# Nanobody mutations against a Herbaspirillum DUF4304 protein

A tryptophan in a loop of the target, the DUF4304 domain-containing protein from Herbaspirillum, lies against CDR3 of the starting nanobody. The site extends from this loop across neighbouring strands and onto a helical surface.

Target sequence: MSTFGQKRTFDSPNRGLKMPSLPTRSSQLIGDVITLGPAPLLKSLGFRKKGHHFFRASKDATCHVRFQSSQWNSPDRSSFTLNLWTYLPALAIANGEVIIVEPAKQIFAHCGTRIGHLLPQQEDYWWQISDPSEVPQIADEVRSAVEKYAIPYLEKAVTLQGISELSGYFPGVGCFPTRSKANALRLLGREQEAVAVEHALEVQKKAGASGLGR

Starting nanobody: QVQLQESGGGLVQPGGSLRLSCAASGDTYYPARMGWYRQAPGHQRELVAVKYLFGSPIYTESVKGRFTISRDNARKMVYLQMNSLKPEDTAVYYCNAGYNRRSGGPVERYDYWGQGTQVTVSS

Predicted complex (target, then binder):
């Protein structure tokens, strides 16, 4: 029986202990999950890494997978999720941006999402590691999510045409930021669709501002 | 409030088949895990099978090769196809759904259970 279905018990806090330069227990557990599960898969698919940020350059784009730790983590709470994006020099040019050559420095998405949004009805999804015995099962879950959801999304998002098709391919999934979708459509010669995307974005911005909605 | 609705239990002869179904409702999150447990009279509830949202299914040893768990994530459904049933499979089968939920703070784990459905394997 996995401990996933059980309530966590909070252990005693580290009172008065200074731990400035050592990895946190949370950081080590997340690192162990990454090493055991998704990292071998990503490396076999040609990704390189810096820290918890994996990237793979292709002809006209770079794919990115970055593991994000929760700001709420503690010695007894180790939660994380995945951010996925592509960087396209053609969209950088269309956006008036300076082209960033080194993949590890491409920290702004042209087309991205968090992995939980690849499921139609969820806005977010976070794994939580309650103790080291869960590492193998969580590593398998993360590897499977990367293989079945992250990689297909990224492979679609490496082309202008793929970006234009994302919401049809992954229901409820958009290309964020939306400006890049409009520019992708323009680069494809689909001006009316690009204008429609920009108009929808302006309507959404006005509704958010007037309703204080999030 | 999460609610689990089970169906598909019944009486079957040894060697027969049944298919259990369970729907989760009342939450916008997908369950992180859905599964089946069973309890025979005088025994503790035991895991039968669990399917995680992204990972491989897990089965207890006595059902491997005979039972297959599957999920329909969009519909928040889990199924258990039970083949080559044996008298020792006789039990109340409970659906379980576990959630990892976050509402602006830390991720918390929640588990919900169905009312159970009787499976009886006898000649």
């Amino acid at each position: 029986m996995s401990t996933f279905g059980q309530k966590r018990t909070f252990d005693s806090p580290n009172r008065g202990l200074k731990m400035p330069s050592l990895p946190t227990r949370s950081s080590q557990l997340i690192g162990d999950v990454i090493t055991l599960g998704p990292a071998p898969l990503l490396k076999s698919l040609g990704f390189r890494k810096k820290g918890h940020h994996f990237f793979r350059a292709s002809k006209d784009a770079t794919c990115h997978v970055r593991f994000q730790s929760s700001q709420w983590n503690s010695p007894d709470r180790s939660s994380f999720t995945l951010n996925l994006w592509t960087y396209l020099p053609a969209l950088a040019i269309a956006n008036g941006e300076v082209i960033i050559v080194e993949p590890a420095k491409q920290i702004f998405a042209h087309c991205g999402t968090r992995i939980g949004h690849l499921l139609p009805q969820q806005e977010d999804y976070w794994w939580q590691i309650s103790d080291p015995s869960e590492v193998p099962q969580i590593a398998d879950e993360v590897r499977s999510a990367v293989e079945k959801y992250a990689i297909p999304y990224l492979e679609k998002a490496v082309t202008l045409q793929g970006i234009s098709e994302l919401s049809g391919y992954f229901p409820g999934v958009g290309c964020f930021p939306t400006r890049s979708k409009a520019n992708a459509l323009r680069l494809l010669g689909r001006e009316q669709e690009a204008v429609a995307v920009e108009h929808a974005l302006e309507v959404q911005k006005k509704a958010g501002a007037s309703g204080l909605g999030r | 409030q999460v609610q689990l609705q089970e169906s598909g239990g019944g009486l079957v002869q040894p060697g027969g088949s049944l298919r259990l179904s369970c729907a989760a409702s009342g939450d916008t999150y997908y369950p992180a895990r859905m599964g089946w447990y069973r309890q025979a009279p005088g025994h503790q509830r035991e895991l039968v099978a669990v399917k995680y949202l992204f990972g491989s299914p897990i089965y207890t040893e006595s059902v491997k090769g005979r039972f297959t768990i599957s999920r329909d994530n969009a519909r928040k459904m889990v199924y258990l196809q039970m083949n080559s049933l044996k008298p020792e499979d006789t039990a109340v089968y409970y659906c379980n759904a576990g959630y990892n939920r976050r509402s602006g703070g830390p991720v918390e784990r929640y588990d919900y259970w169905g009312q159970g459905t009787q499976v009886t394997v006898s000649s």

All structures here are predicted, and every outcome is computed from those models rather than measured. Residues are numbered sequentially along each chain, not by an antibody scheme. Each candidate is made from, and compared with, the parent, meaning the best design so far. Mutations are always in the binder.

## Arg33Pro, Phe54Thr, Arg109Ile

Binder Arg33 in CDR1 has no steady target contact. Phe54 in CDR2 sits among target Leu119, Tyr125, Trp127, Glu141, Ala145 and Tyr149. Arg109 in CDR3 forms a salt bridge with target Glu134 and hydrogen-bonds to Ser130 and the Gln128 backbone.

Predicted binding is greatly reduced, and the candidate has no reliable placement on the target. Losing both a large hydrophobic side chain and a charge pair is a plausible cause, though the mutations cannot be separated.

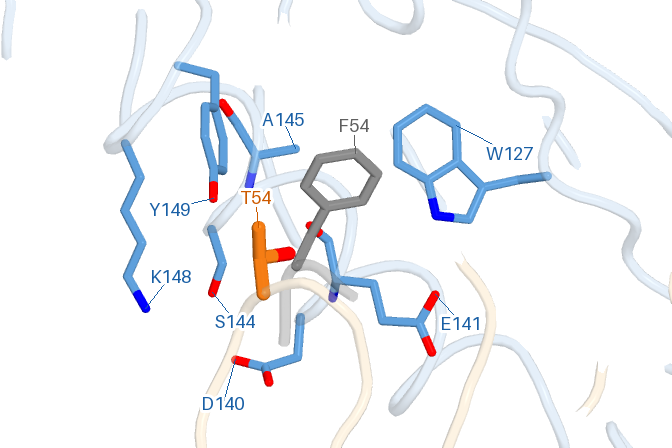
Phe54Thr overlaid on the parent's pose, with the old side chain gray, the new one orange, and target residues including Trp127, Glu141 and Tyr149 blue. Each close-up shows one of several predicted models, with close polar atoms joined by dashes; the discussion ignores those that don't recur across predictions.

## Thr28Leu

Binder Thr28 in CDR1 only grazes target Gln121. With leucine here, the candidate underperforms in silico and its pose is uncertain. So marginal a contact does not explain the loss.

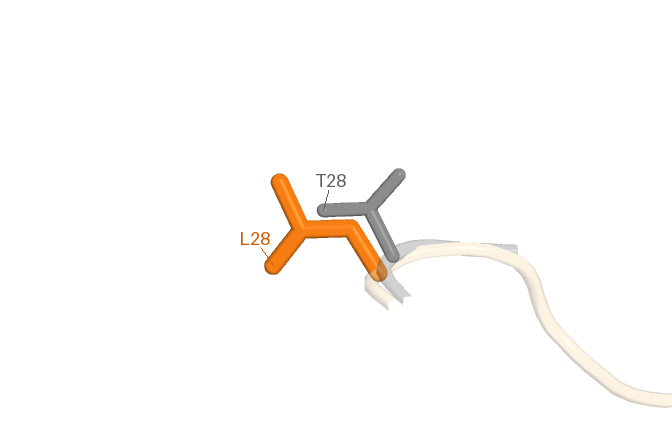
Thr28Leu overlaid on the parent's pose, with no target residue near enough to draw.

## Tyr30Pro, Arg33Ser, Arg102Pro, Arg109Thr

In CDR1, Tyr30 rests on target Pro120 and Gln121, while binder Arg33 has no regular partner. In CDR3, Arg102 pairs with target Asp124 and lies on Trp126, close to the like charge of target Arg114. Binder Arg109 engages target Gln128, Ser130 and Glu134.

The modelled interface deteriorates, leaving no dependable contacts to inspect. Lost salt bridges, lost aromatic packing and the backbone restrictions of proline could all contribute.

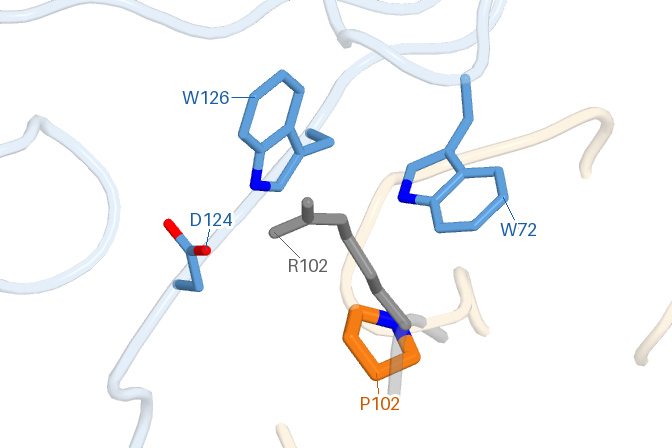
Arg102Pro overlaid on the parent's pose beside target Trp72, Asp124 and Trp126.

## Tyr52Ile, Leu53Asn, Gly105Gln

In CDR2, Tyr52 lies against target Gln137 and Glu141, and Leu53 against target Tyr125. Gly105 in CDR3 brushes target Trp72.

This combination is predicted to weaken binding sharply, and no clear pose emerges. Removing a ring and making its neighbour polar may erode CDR2 packing, while glutamine may restrict the CDR3 backbone.

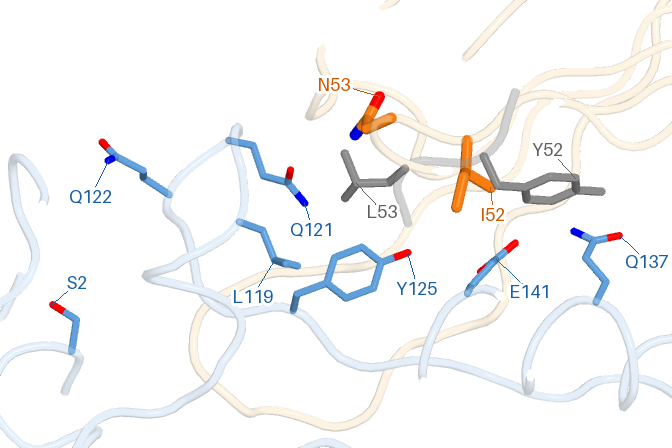
Tyr52Ile and Leu53Asn with target residues including Leu119, Tyr125, Gln137 and Glu141.

## Gly55Glu

Binder Gly55 in CDR2 makes only light contact with target Asp140, Glu141 and Ser144. Glutamate is expected to reduce affinity substantially. The candidate cannot be placed with confidence, but a likely reason is that it adds bulk and negative charge beside an acidic stretch of helix.

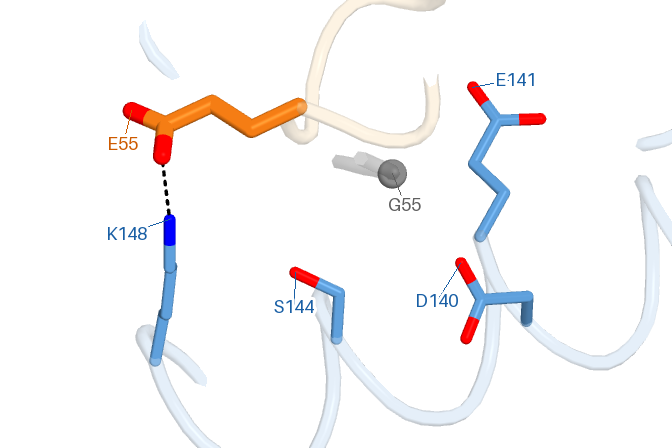
Gly55Glu beside target Asp140, Glu141, Ser144 and Lys148.

## Arg102Thr

This mutation replaces only the CDR3 arginine that pairs with target Asp124, leans on Trp126 and approaches Arg114. Predicted binding is reduced, with no settled pose. Any relief of charge repulsion apparently falls short of the cost, perhaps because short, branched threonine offers little in place of arginine's contacts.

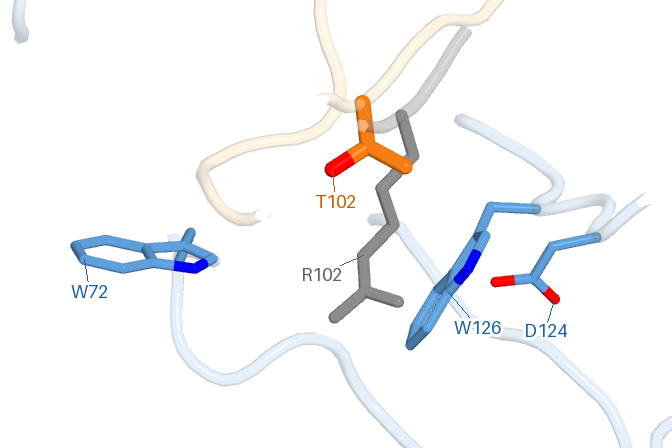
Arg102Thr near target Trp72, Asp124 and Trp126.

## Phe54Met, Ser56His, Arg109Tyr

Binder Phe54 occupies the largely hydrophobic patch around target Leu119, Ala145 and Tyr149. The backbone of binder Ser56 hydrogen-bonds to target Asp140, and binder Arg109 pairs with target Glu134.

The candidate underperforms in silico by a wide margin, and its position is unresolved. Tyrosine cannot keep the salt bridge, and flexible methionine may fit the patch less well, but no mutation is tested alone.

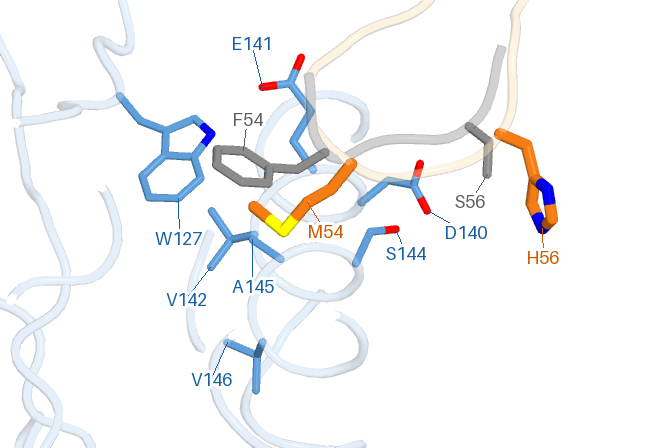
Phe54Met and Ser56His overlaid on the parent's pose, with target residues including Trp127, Asp140, Glu141 and Ala145.

## Phe54Asp, Ile58Gln, Gly105Trp

Binder Phe54 touches target Glu141 as well as the hydrophobic patch. Ile58, also in CDR2, meets target Gln137, and Gly105 in CDR3 skims target Trp72.

The modelled interface deteriorates severely and gives no trustworthy pose. Burying aspartate beside a glutamate is probably costly, although the other mutations may share the blame.

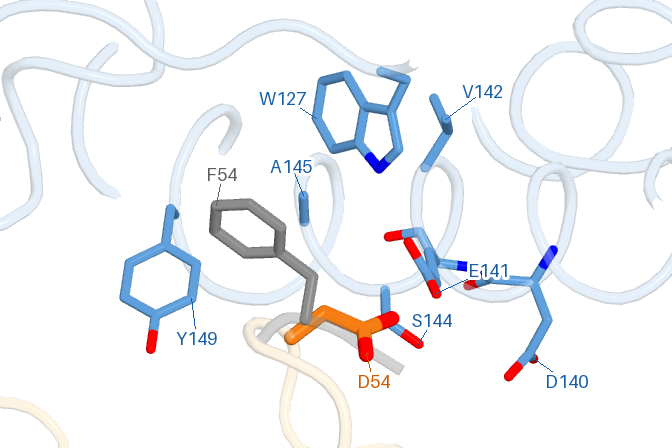
Phe54Asp overlaid on the parent's pose, with target residues including Trp127, Glu141, Ala145 and Tyr149.

## Asp111His

Binder Asp111 in CDR3 makes no persistent contact with the target. Histidine here is predicted to weaken binding, and the pose becomes uncertain. The contacts offer no explanation, and the starting nanobody remains the parent.

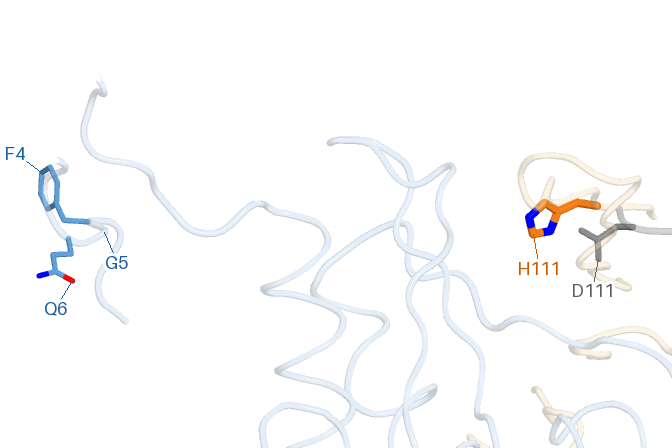
Asp111His with target Phe4, Gly5 and Gln6.

## Ala32Arg, Leu53Phe, Arg102Asn

Ala32 in CDR1 and Leu53 in CDR2 both touch target Tyr125. Binder Arg102 contacts target Asp124 and Trp126, near Arg114.

Predicted binding is improved, and this candidate becomes the parent. The new Arg32 forms a salt bridge with target Glu141, Phe53 lies against target Leu119 and Pro120, and Asn102 stays on target Trp126. Hydrogen bonds also appear from the binder's Gly55 backbone to target Ser144, and from binder Asn100 to the target's Trp126 backbone.

In effect, positive charge moves away from a target arginine and toward the acidic helix. That may explain the gain, though no single mutation can be credited.

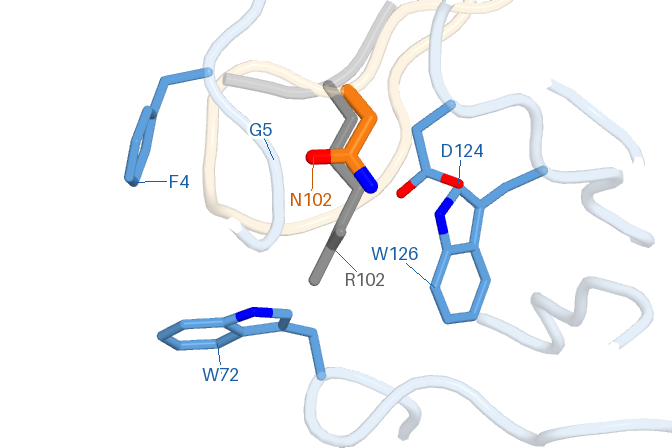
Arg102Asn with target residues including Trp72, Asp124 and Trp126.

## Pro106Tyr

Binder Pro106 in CDR3 rests against target Trp72 and Arg77. With tyrosine, the modelled interface improves, and the mutation is carried forward.

Tyr106 keeps both contacts and adds a hydrogen bond to target Arg77. The binder's Gly105 backbone gains one to target Ser70, while binder Phe53 loses touch with target Leu119. The gain may come from the polar aromatic side chain, from freeing the backbone of proline's constraint, or from both.

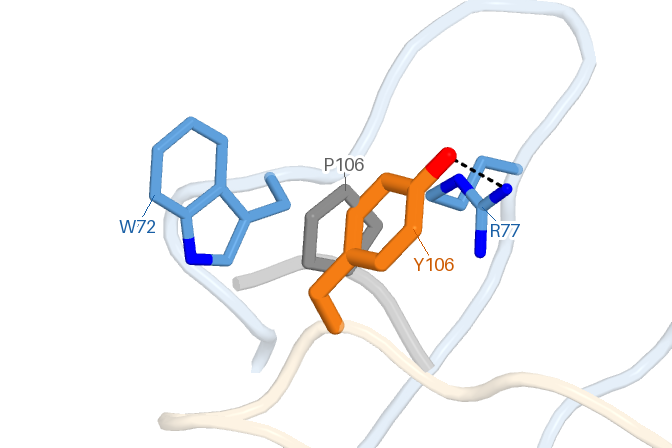
Pro106Tyr beside target Trp72 and Arg77.

## Gly55Ala

In the current parent, the Gly55 backbone hydrogen-bonds to target Ser144. Adding a methyl group is expected to reduce affinity, so glycine stays.

Ala55 presses against target Asp140 and Glu141, and the bond to Ser144 now comes from the binder's Phe54 backbone. Taken with Gly55Glu, this suggests that CDR2 runs too close to the helix to accommodate a side chain comfortably here.

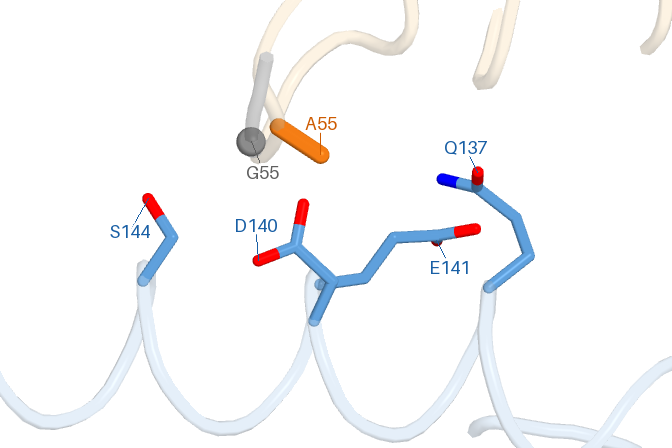
Gly55Ala beside target Gln137, Asp140, Glu141 and Ser144.

## Val107Pro

Binder Val107 in CDR3 sits on target Trp126 and Gln128, with a backbone hydrogen bond to target Arg77. Predicted binding is essentially unchanged, and the parent is retained.

Pro107 preserves that bond and contacts target Ser79 and Trp126. Binder Asn100 and Asn102 gain contacts along target Tyr125 and Trp126, but binder Tyr106 loses its hydrogen bond to target Arg77. Gains and losses seem to cancel.

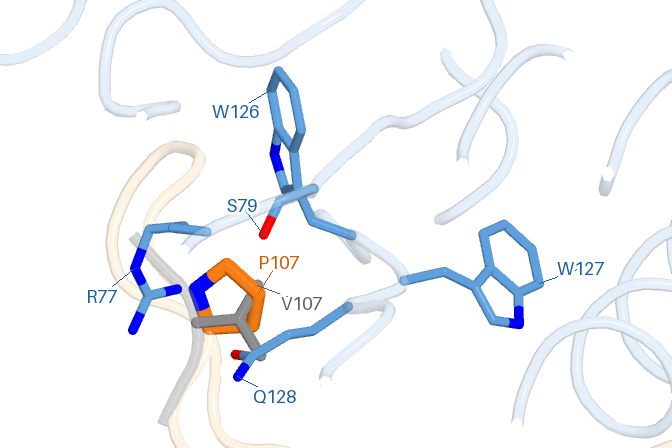
Val107Pro with target Arg77, Ser79, Trp126, Trp127 and Gln128.

## Arg32Ala, Asn102Arg, Ser103Ile, Gly104Asp

The first two mutations restore starting residues. Binder Arg32 pairs with target Glu141, and binder Asn102 touches target Trp126 and hydrogen-bonds to the Asp124 backbone. Further along CDR3, Ser103 grazes target Trp72, and the Gly104 backbone hydrogen-bonds to it.

The candidate heavily underperforms its parent in silico and has no reliable pose. The reversions may undo the earlier charge rearrangement, and replacing glycine may distort the loop beside target Trp72.

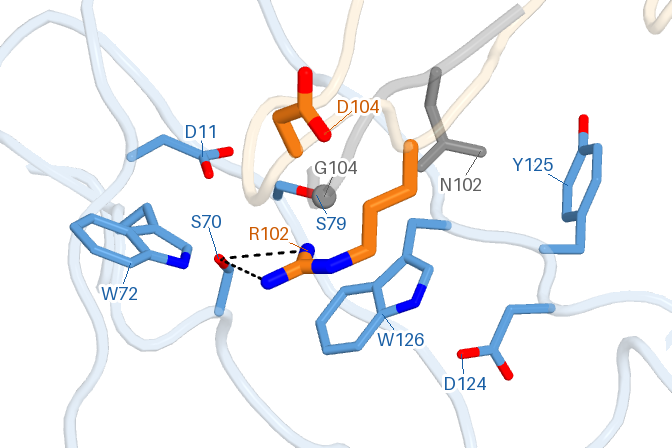
Asn102Arg and Gly104Asp with target residues including Ser70, Trp72, Asp124 and Trp126.

## Arg32Asn, Asn102Gly, Tyr106Lys

In the parent, Arg32 bridges to target Glu141, Asn102 meets target Asp124 and Trp126, and Tyr106 lies against target Trp72 and Arg77.

Together these mutations are predicted to weaken binding greatly, and the new contacts cannot be read with confidence. Losing the salt bridge while thinning CDR3 packing is a reasonable explanation, but lysine's own effect is unknown.

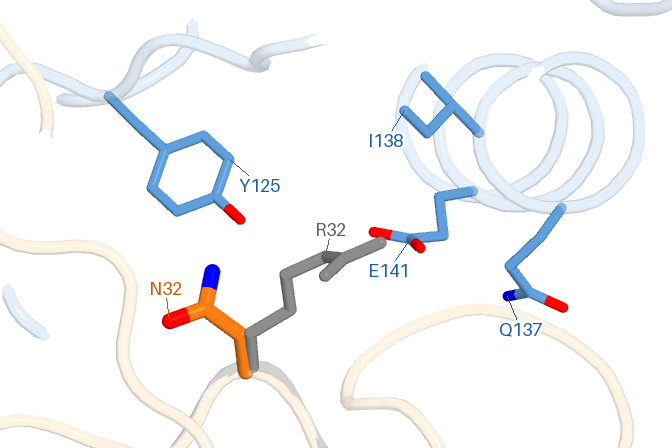
Arg32Asn overlaid on the parent's pose near target Tyr125, Gln137, Ile138 and Glu141.

## Tyr29Arg, Asn100Arg, Gly104Met, Val107Phe

Tyr29 in CDR1 contacts target Gln121 and Glu123. In CDR3, Asn100 lightly touches the target from Tyr125 to Gln128, the Gly104 backbone bonds to target Trp72, and Val107 sits on target Trp126 and Gln128.

Predicted binding is much reduced, with no convincing placement. All three CDR3 replacements are larger than the originals, so crowding is a possible cause, as is the loss of the CDR1 ring.

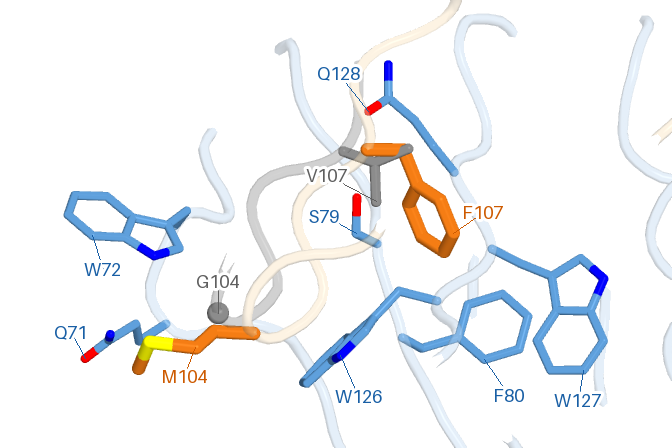
Val107Phe and Gly104Met overlaid on the parent's pose, with target residues including Trp72, Ser79, Trp126 and Gln128.

## Phe53Leu, Phe54Leu, Tyr106Arg, Val107Pro

In CDR2, Phe53 touches target Pro120 and Phe54 fills the hydrophobic patch. In CDR3, Tyr106 engages target Trp72 and Arg77, and Val107 contacts target Arg77, Trp126 and Gln128.

The candidate outperforms the parent in silico, and all four mutations are kept. Leu53 still touches target Pro120. Leu54 retains target Leu119, Glu141, Ala145 and Tyr149 but gives up Tyr125 and Trp127. Arg106 lies against target Trp72, possibly in a cation–π interaction. Pro107 keeps valine's contacts and adds target Ser79. Binder Asn100 and Asn102 gain contacts with target Tyr125, and binder Arg109 settles against target Gln128.

Smaller CDR2 side chains may let CDR3 seat more closely. Val107Pro alone makes little difference, so the gain presumably needs at least one of the other mutations.

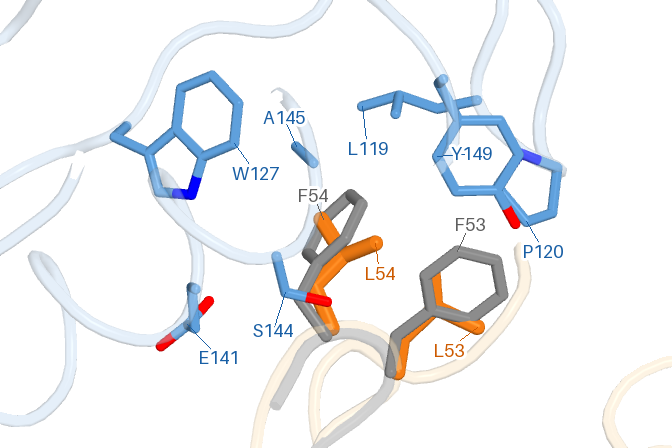
Phe54Leu and Phe53Leu with target residues including Leu119, Pro120, Glu141, Ala145 and Tyr149.

## Ala32Arg, Phe54Leu, Arg102Asn, Pro106Arg and Val107Pro together

The last candidate is the best overall and differs from the start by these five mutations. Its interface is modelled with confidence, and its predicted binding is greatly improved over the starting nanobody.

Final sequence: QVQLQESGGGLVQPGGSLRLSCAASGDTYYPRRMGWYRQAPGHQRELVAVKYLLGSPIYTESVKGRFTISRDNARKMVYLQMNSLKPEDTAVYYCNAGYNRNSGGRPERYDYWGQGTQVTVSS

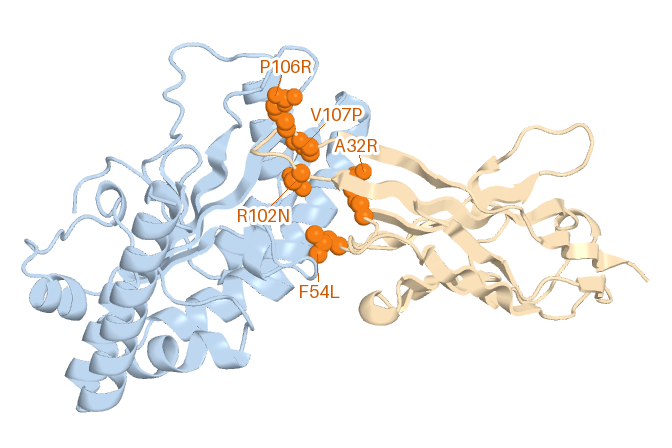
The whole final complex, with the target pale blue, the binder pale orange, and side chains that differ from the start as orange spheres.

## What the predictions favor

Along the target's helical surface, the predictions favor positive charge: binder Arg32 opposite target Glu141, and binder Arg109 opposite target Glu134. Binder position 54 suits leucine or phenylalanine against target Leu119, Ala145 and Tyr149, and either residue serves at position 53. These preferences come from combined mutations. Single mutations support glycine at binder position 55, close to target Ser144.

Around target Tyr125 and Trp126, the best model uses binder Asn100 and Asn102 for hydrogen bonds and packing, with a compact proline at 107, where valine also fits. At binder position 106, tyrosine or arginine offers a flat group to target Trp72. Binder Tyr29 and Tyr30 cover the target loop around Gln121, and binder Tyr52 rests on target Gln137 and Glu141.

The models argue against adding a side chain at binder position 55, and against Thr28Leu, Arg102Thr and Asp111His. More tentatively, they disfavor polar or acidic residues at 54, bulky ones at 104, 105 and 107, and removal of the arginines at 32 and 109.